Client: The site I'm interested in includes the lone tryptophan of a bacterial RelE/ParE family toxin, from a type II toxin-antitoxin system.

The target is: MTSYRLRFHKLALAEWHKVDGSLREPLKKKLTERLKNPRIPSAALSGMPDYYKIKLRSAGYRLVYRVDDDVVFVTVITVGKRDKQTVYETAQSRINNNP

My starting nanobody is: QVQLVETGGGLVQPGGSLRLSCTASGFTLGNYIMNWVRQAPGKGLEWLSGIEQILGLTYYADSVKGRFTISRDNAKNTLYLQMNSLQPDDTAVYFCAKSDLSGDSSPGSVDGIDYWGQGTQVTVSS

Co-folded model of the target and the binder:
């Protein structure tokens, strides 16, 4: 059974290391499950084809990832505390400036 | 300065086992994808296995899946390759290699590797 391979935008990797360890564990679990089937319609970002989100509701954290079926990658684009459009705006900026 | 040093190579009989070690300095193993790659005499580079720490995922080439196991010991900053059921076709120089978790779209290949060890010789022969 083929799972998607994990990659990180370099700025997202830096953000990941700043996430509190107790919050990293549930993010790891959710991300591991998503790598098996990453295109979840309810998690899709509006207006951003191939981009999806993972939320930790109780902690207010959000992780945005991109799916690339050709190379079978899931790339984490941003991870951070939930804010109205802050996580989406960050992801959009990273797409435009450093694809 | 980044350095990767492989040890554990040698001569082994067909069907035997060998464990390779790769000691890293100049970076922490858990921040990257660590790889094992080999080059048989007169042949090109063949990617064998990779491991990353974020999710703990391991990856294997079909040619070694089920026989080789990649692992690491973060306290010792050391990467391992356990090789079982070795055959003469496994004779090669084995390299420990580092690639970034970021920005690389190359499928399980050597194109994304930015640092290489010196290699250790494994010879499978009677």
């Amino acid at each position: 059974m083929t799972s998607y391979r994990l990659r990180f935008h370099k700025l997202a990797l830096a953000e990941w290391h700043k996430v509190d360890g107790s919050l990293r564990e549930p993010l790891k679990k959710k991300l591991t499950e998503r790598l098996k089937n990453p295109r979840i319609p309810s998690a899709a970002l509006s207006g951003m084809p191939d981009y999806y989100k993972i939320k930790l509701r109780s902690a207010g954290y959000r992780l945005v990832y991109r799916v690339d079926d050709d190379v079978v990658f899931v790339t984490v684009i941003t991870v951070g505390k939930r804010d109205k459009q802050t996580v989406y705006e960050t992801a959009q900026s990273r797409i435009n400036n450093n694809p | 300065q980044v350095q990767l040093v492989e040890t554990g190579g040698g001569l082994v009989q067909p069907g035997g086992s060998l464990r390779l070690s790769c000691t890293a300095s100049g970076f922490t193993l858990g921040n990257y994808i660590m790889n094992w790659v080999r080059q048989a005499p007169g042949k090109g580079l063949e990617w064998l296995s990779g491991i990353e720490q974020i999710l703990g995922l391991t990856y294997y080439a079909d040619s070694v899946k089920g026989r080789f196991t990649i692992s690491r010991d973060n306290a010792k900053n050391t990467l391992y390759l356990q090789m079982n059921s070795l055959q003469p076709d496994d004779t090669a120089v084995y390299f420990c290699a580092k690639s970034d978790l970021s920005g690389d779209s190359s499928p399980g290949s050597v194109d994304g590797i930015d640092y290489w060890g010196q290699g250790t010789q494994v010879t499978v022969s009677s």

Consultant: That is Trp16, numbering sequentially along each chain rather than by an antibody scheme. The binder's Ile54 rests against it, with Leu55 alongside in CDR2, while CDR3 hydrogen-bonds to the target strand carrying Arg7 and Phe8. All structures and binding changes here are predictions, not measurements.

Client: Do S102T and S106P, both in CDR3, make this a better binder?

Consultant: Yes, they are predicted to, and the pair becomes the baseline. Ser102 touches target Lys10; threonine, with its extra methyl, also reaches Phe8. Position 106 gives up a faint contact with target Phe73. Added packing or a stiffer loop could explain the gain.

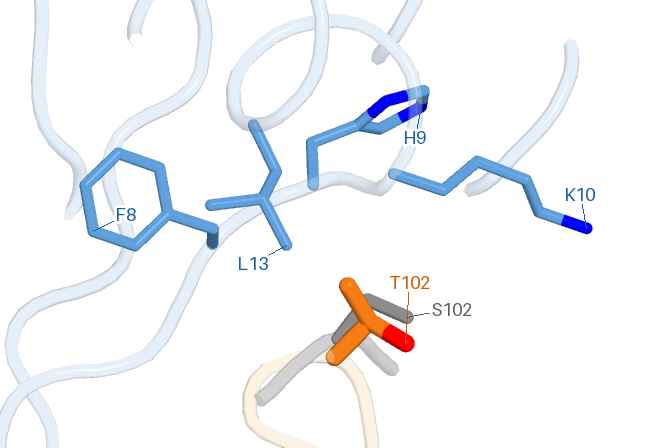
S102T beside target Phe8, His9, Lys10 and Leu13, with the old side chain gray, the new one orange and target residues blue. In every panel, a dashed line is a polar contact in that particular model; the description keeps to bonds found in a majority of the models.

Client: Do G103E and P107V in CDR3 make it stick better?

Consultant: No, predicted binding is worse. Glu103 forms a salt bridge with target Arg66 and lies against Arg7 and Thr75, but glycine's backbone hydrogen bond to Arg7 disappears. Val107 gains a backbone hydrogen bond to target Arg5 while losing proline's contacts with Val71 and Phe73. Binder Thr102 also leaves target Phe8, so the new interactions may not repay the losses.

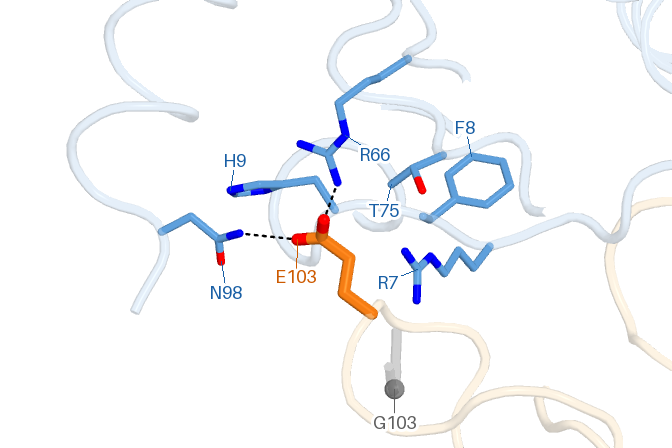
G103E with target Arg7, Arg66 and Thr75.

Client: Do L55N and T102E raise, lower or preserve binding?

Consultant: They lower it sharply in the prediction, leaving no reliable pose. Leu55 normally nestles among target Leu6, Lys28, Leu31 and Leu35, a greasy patch that probably suits polar asparagine poorly. Glu102 may share the blame.

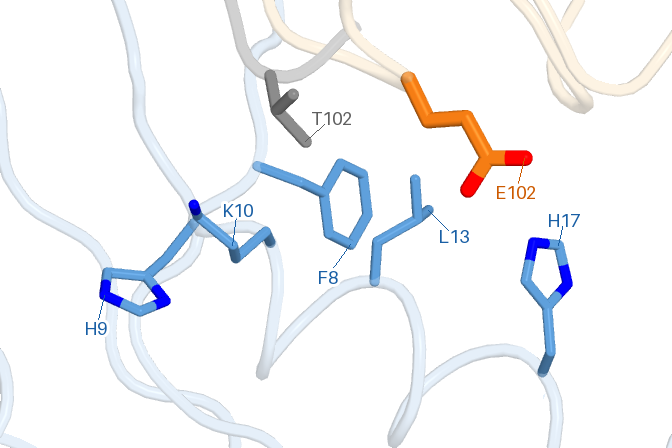
T102E laid onto the earlier pose, near target Phe8, Lys10 and Leu13.

Client: Would you expect N31D in CDR1, with I54F, to improve, impair or maintain binding?

Consultant: Likely impair it greatly. Asn31 only grazes target His17, whereas Ile54 fits against target Leu6, Phe8 and Trp16. A rigid ring may be too bulky there, though the variant's placement is too uncertain to tell.

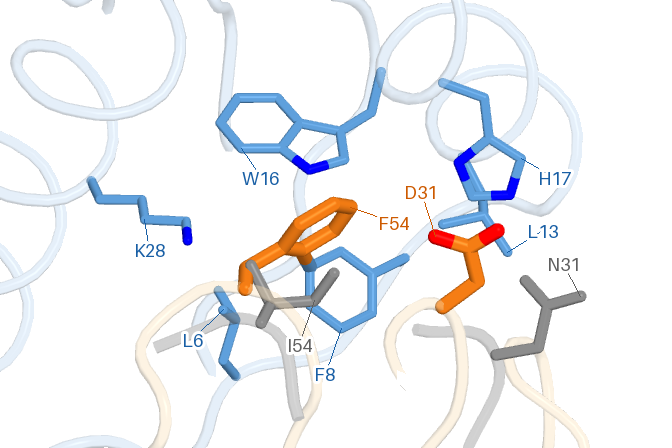
I54F and N31D with target Leu6, Phe8, Trp16 and His17.

Client: Would you keep or drop Q53P with L57I, in CDR2?

Consultant: Keep it as the new baseline; computed binding improves. Neither residue at 53 holds a target contact, and position 57 goes from brushing target Thr32 and Leu35 to brushing only Leu35. Binder Leu101 adds packing against target Phe8. Proline may steady the loop, but the local contacts don't explain the gain.

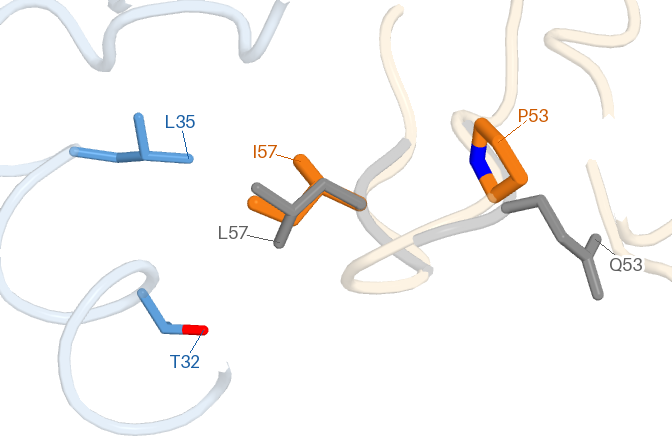
L57I and Q53P with target Thr32 and Leu35.

Client: I'm deciding whether to order Y59E with P107V. Does it bind better or worse than the baseline?

Consultant: Better, by prediction, so both carry forward. In CDR2, Tyr59 simply leans on target Arg5; glutamate keeps that contact and adds a salt bridge. Val107 stays against Arg5 but loses target Phe73, and binder Gly103 loses its hydrogen bond to target Arg7. The charge pairing plausibly outweighs those costs.

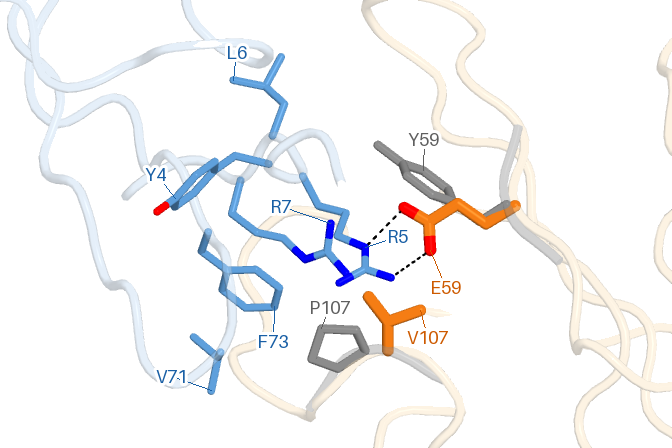
P107V and Y59E with target Arg5, Arg7, Val71 and Phe73.

Client: Do L55E and V107W make a better binder?

Consultant: No, a far worse one is predicted, with no dependable pose. Burying a charge beside target Leu6 and Leu31 is probably costly, and tryptophan may crowd the spot where Val107 meets target Arg5.

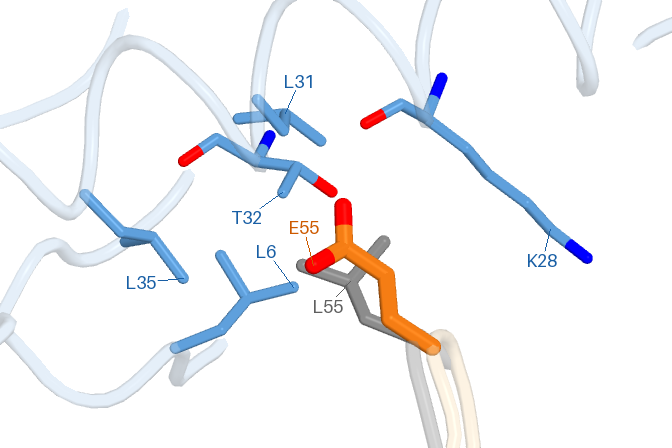
L55E laid onto the earlier pose, among target Leu6, Lys28 and Leu31.

Client: In your view, does I54Y with D104N in CDR3 help it stick?

Consultant: No, modelled binding is much worse. Tyr54 touches target Leu6 and Lys28, abandoning Phe8 and Trp16, which suggests the larger, more polar ring cannot use isoleucine's niche. Position 104 loses only a glancing contact with target Phe73.

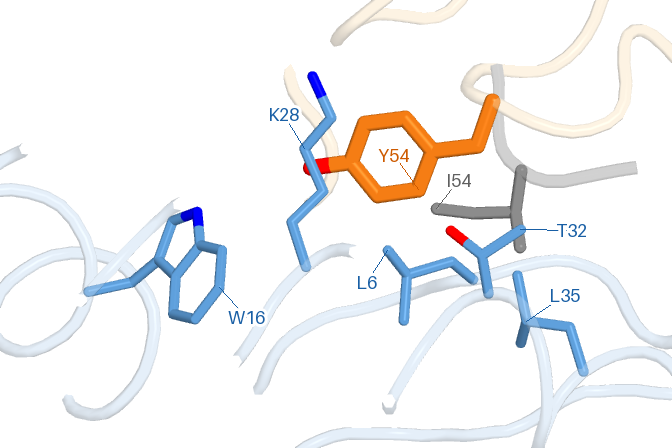
I54Y, with the old binder laid onto the new pose, near target Leu6, Trp16 and Lys28.

Client: Tell me whether L55F with G103Q raises, lowers or preserves binding.

Consultant: It lowers predicted binding steeply. Phe55 keeps target Leu6 and Lys28 but trades Leu31 for Leu35. New backbone hydrogen bonds, from Gln103 to target Arg7 and Ile54 to target Lys28, don't rescue it. Shape may matter at 55 as much as greasiness.

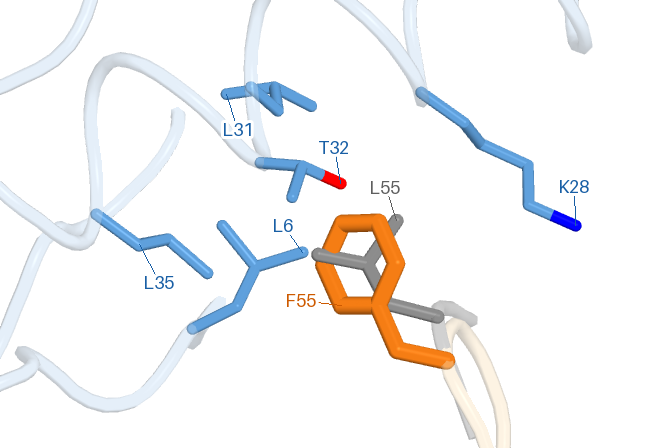
L55F among target Leu6, Lys28, Leu31 and Leu35.

Client: What is your estimate for L55I with E59W?

Consultant: It likely impairs binding severely. No trustworthy pose emerges, but tryptophan cannot form the salt bridge to target Arg5. Isoleucine also branches closer to the backbone than leucine, and may fit the target's leucine patch less well.

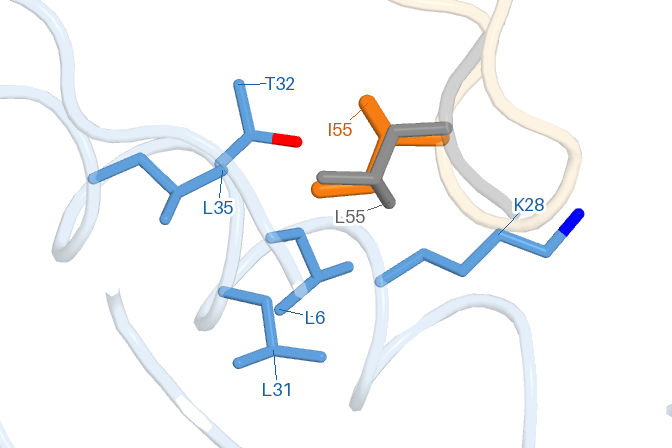
L55I among target Leu6, Lys28 and Leu31.

Client: Keep or drop P53Q with E59Y?

Consultant: Drop it; predicted binding suffers badly. Both mutations restore starting residues. Tyr59 touches target Arg5 without the salt bridge, and new hydrogen bonds elsewhere, to target His17 and Arg7, don't compensate. Gln53 makes no lasting contact, so any effect it has is probably on loop shape.

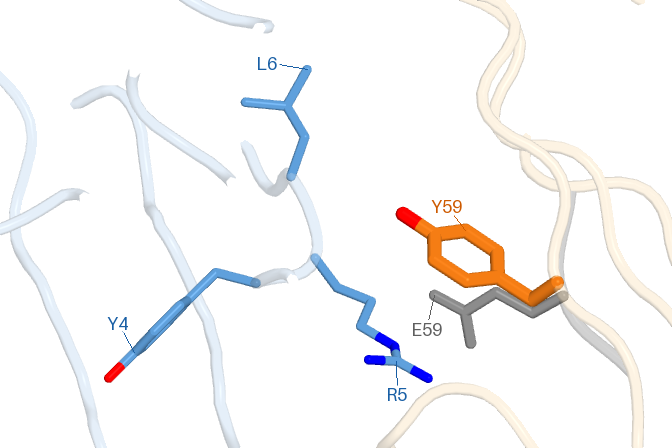
E59Y beside target Tyr4, Arg5 and Leu6.

Client: If I order I54M with L55F, should I expect better or worse binding?

Consultant: Expect far worse. The variant has no convincing placement. Both side chains facing the hydrophobic surface around target Leu6 change shape, which plausibly spoils a close fit.

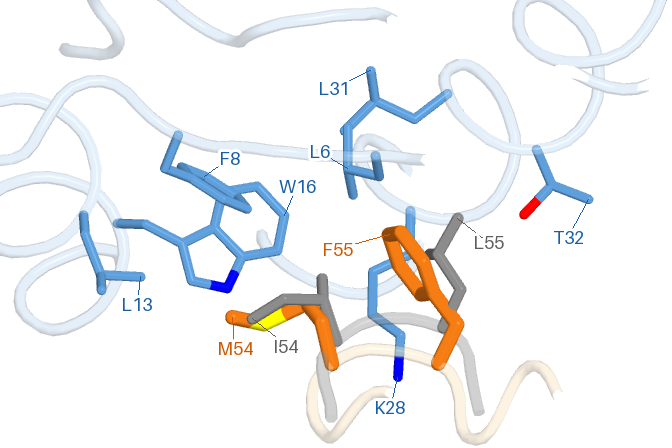
L55F and I54M with target Leu6, Phe8, Trp16 and Leu31.

Client: Do S99A and V107P in CDR3 improve the binder?

Consultant: No, it is predicted to be worse. Position 99 has no stable target contact either way, and Pro107 keeps target Arg5 while regaining Phe73. The contacts don't account for the decline.

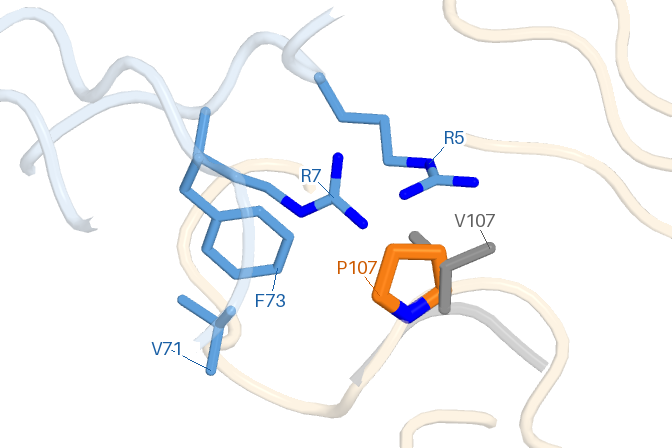
V107P with target Arg5, Arg7, Val71 and Phe73.

Client: Does it stick better with G30S in CDR1, plus E59Y?

Consultant: No, computed binding is worse. Neither residue at 30 engages the target. Binder Gly103 recovers its hydrogen bond to target Arg7, but the Arg5 salt bridge goes again, which seems the likeliest cause.

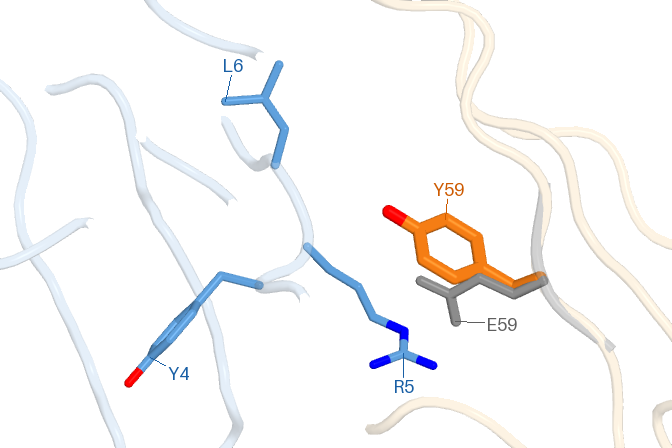
E59Y with target Tyr4, Arg5 and Leu6.

Client: Does I54M with L101F in CDR3 raise, lower or preserve binding?

Consultant: It lowers it greatly in this round's prediction, and the binder shifts. Met54 keeps target Phe8 and Trp16 but exchanges Leu6 for Leu31 and Val76. Phe101 merely skims target Phe8, losing leucine's packing and backbone-to-backbone hydrogen bond. Either mutation could be dislodging CDR3 from that strand.

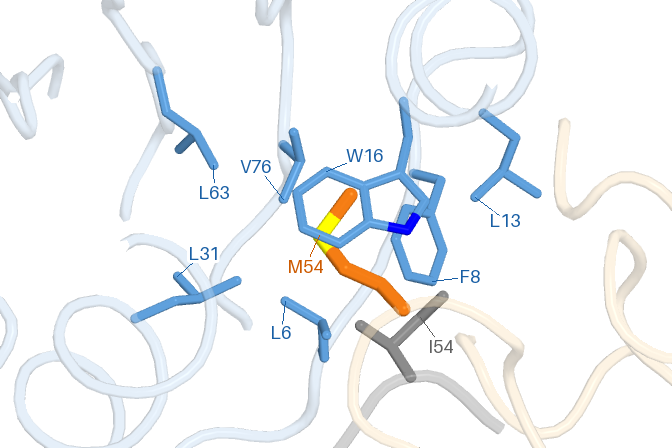
I54M among target Leu6, Phe8, Trp16, Leu31 and Val76.

Client: Would you keep I33A in CDR1 with S105V in CDR3?

Consultant: Drop it; modelled binding suffers heavily, and the pose is unresolved. Alanine removes most of the side chain that Ile33 lays against target Arg7. Ser105 lightly touches target Arg7 and Phe73, where valine might crowd the loop.

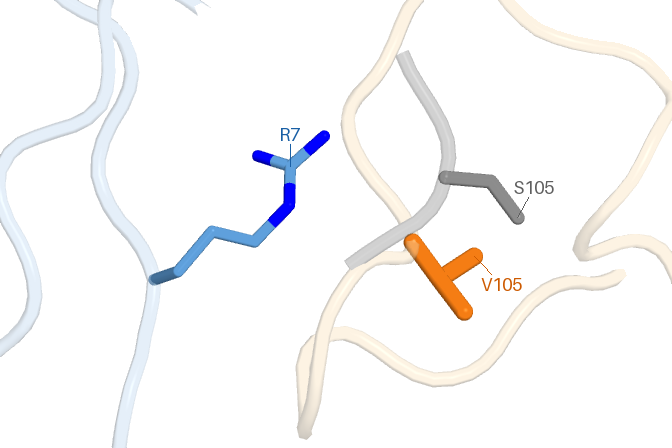
S105V laid onto the earlier pose, beside target Arg7.

Client: Is L55Q with E59Y better or worse than the baseline?

Consultant: Much worse, by prediction, with no credible pose. Glutamine brings a polar amide to the patch around target Leu6 and Leu31, while tyrosine removes the charge partner of target Arg5. Both probably hurt.

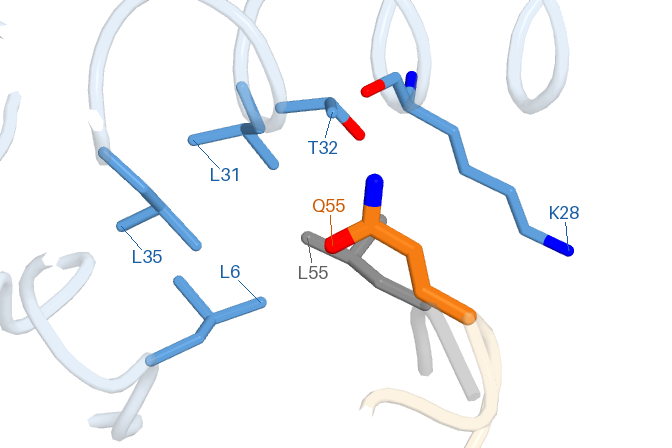
L55Q laid onto the earlier pose, near target Leu6, Lys28 and Leu31.

Client: Which design comes out best overall?

Consultant: The one carrying Q53P, L57I, Y59E, S102T, S106P and P107V. It is predicted to bind far better than the start, with moderate confidence in its interface.

Its sequence is: QVQLVETGGGLVQPGGSLRLSCTASGFTLGNYIMNWVRQAPGKGLEWLSGIEPILGITEYADSVKGRFTISRDNAKNTLYLQMNSLQPDDTAVYFCAKSDLTGDSPVGSVDGIDYWGQGTQVTVSS

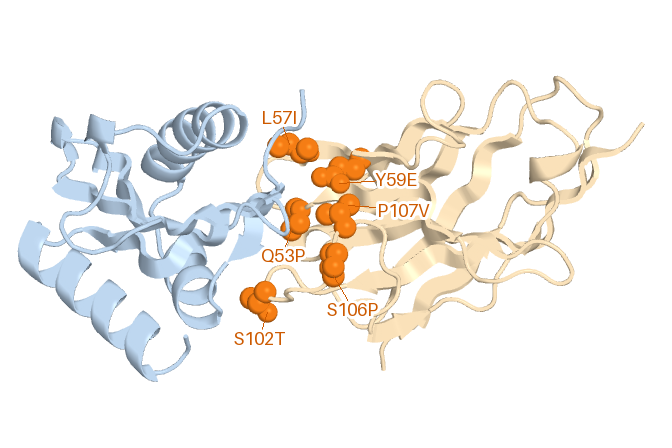
The whole final complex, with the target pale blue, the binder pale orange and side chains that differ from the start as orange spheres.

Client: So what does this target want from a binder?

Consultant: The predictions favor closely fitting aliphatic side chains in CDR2: Ile54 against target Leu6, Phe8 and Trp16, and Leu55 against target Leu6, Lys28 and Leu31. They favor an acid at binder position 59 to pair with target Arg5, with Val107 packed alongside. Binder Leu101 holds target Phe8 through both backbone and side chain, compact Thr102 meets target Phe8, Lys10 and Leu13, and Ile33 covers target Arg7.

They argue against rings or methionine at 54, polar or differently shaped residues at 55, and aromatics at 59, and more tentatively against enlarging 101 or trimming 33. Every mutation comes paired with another, so these preferences are inferences, firmest where several rounds agree.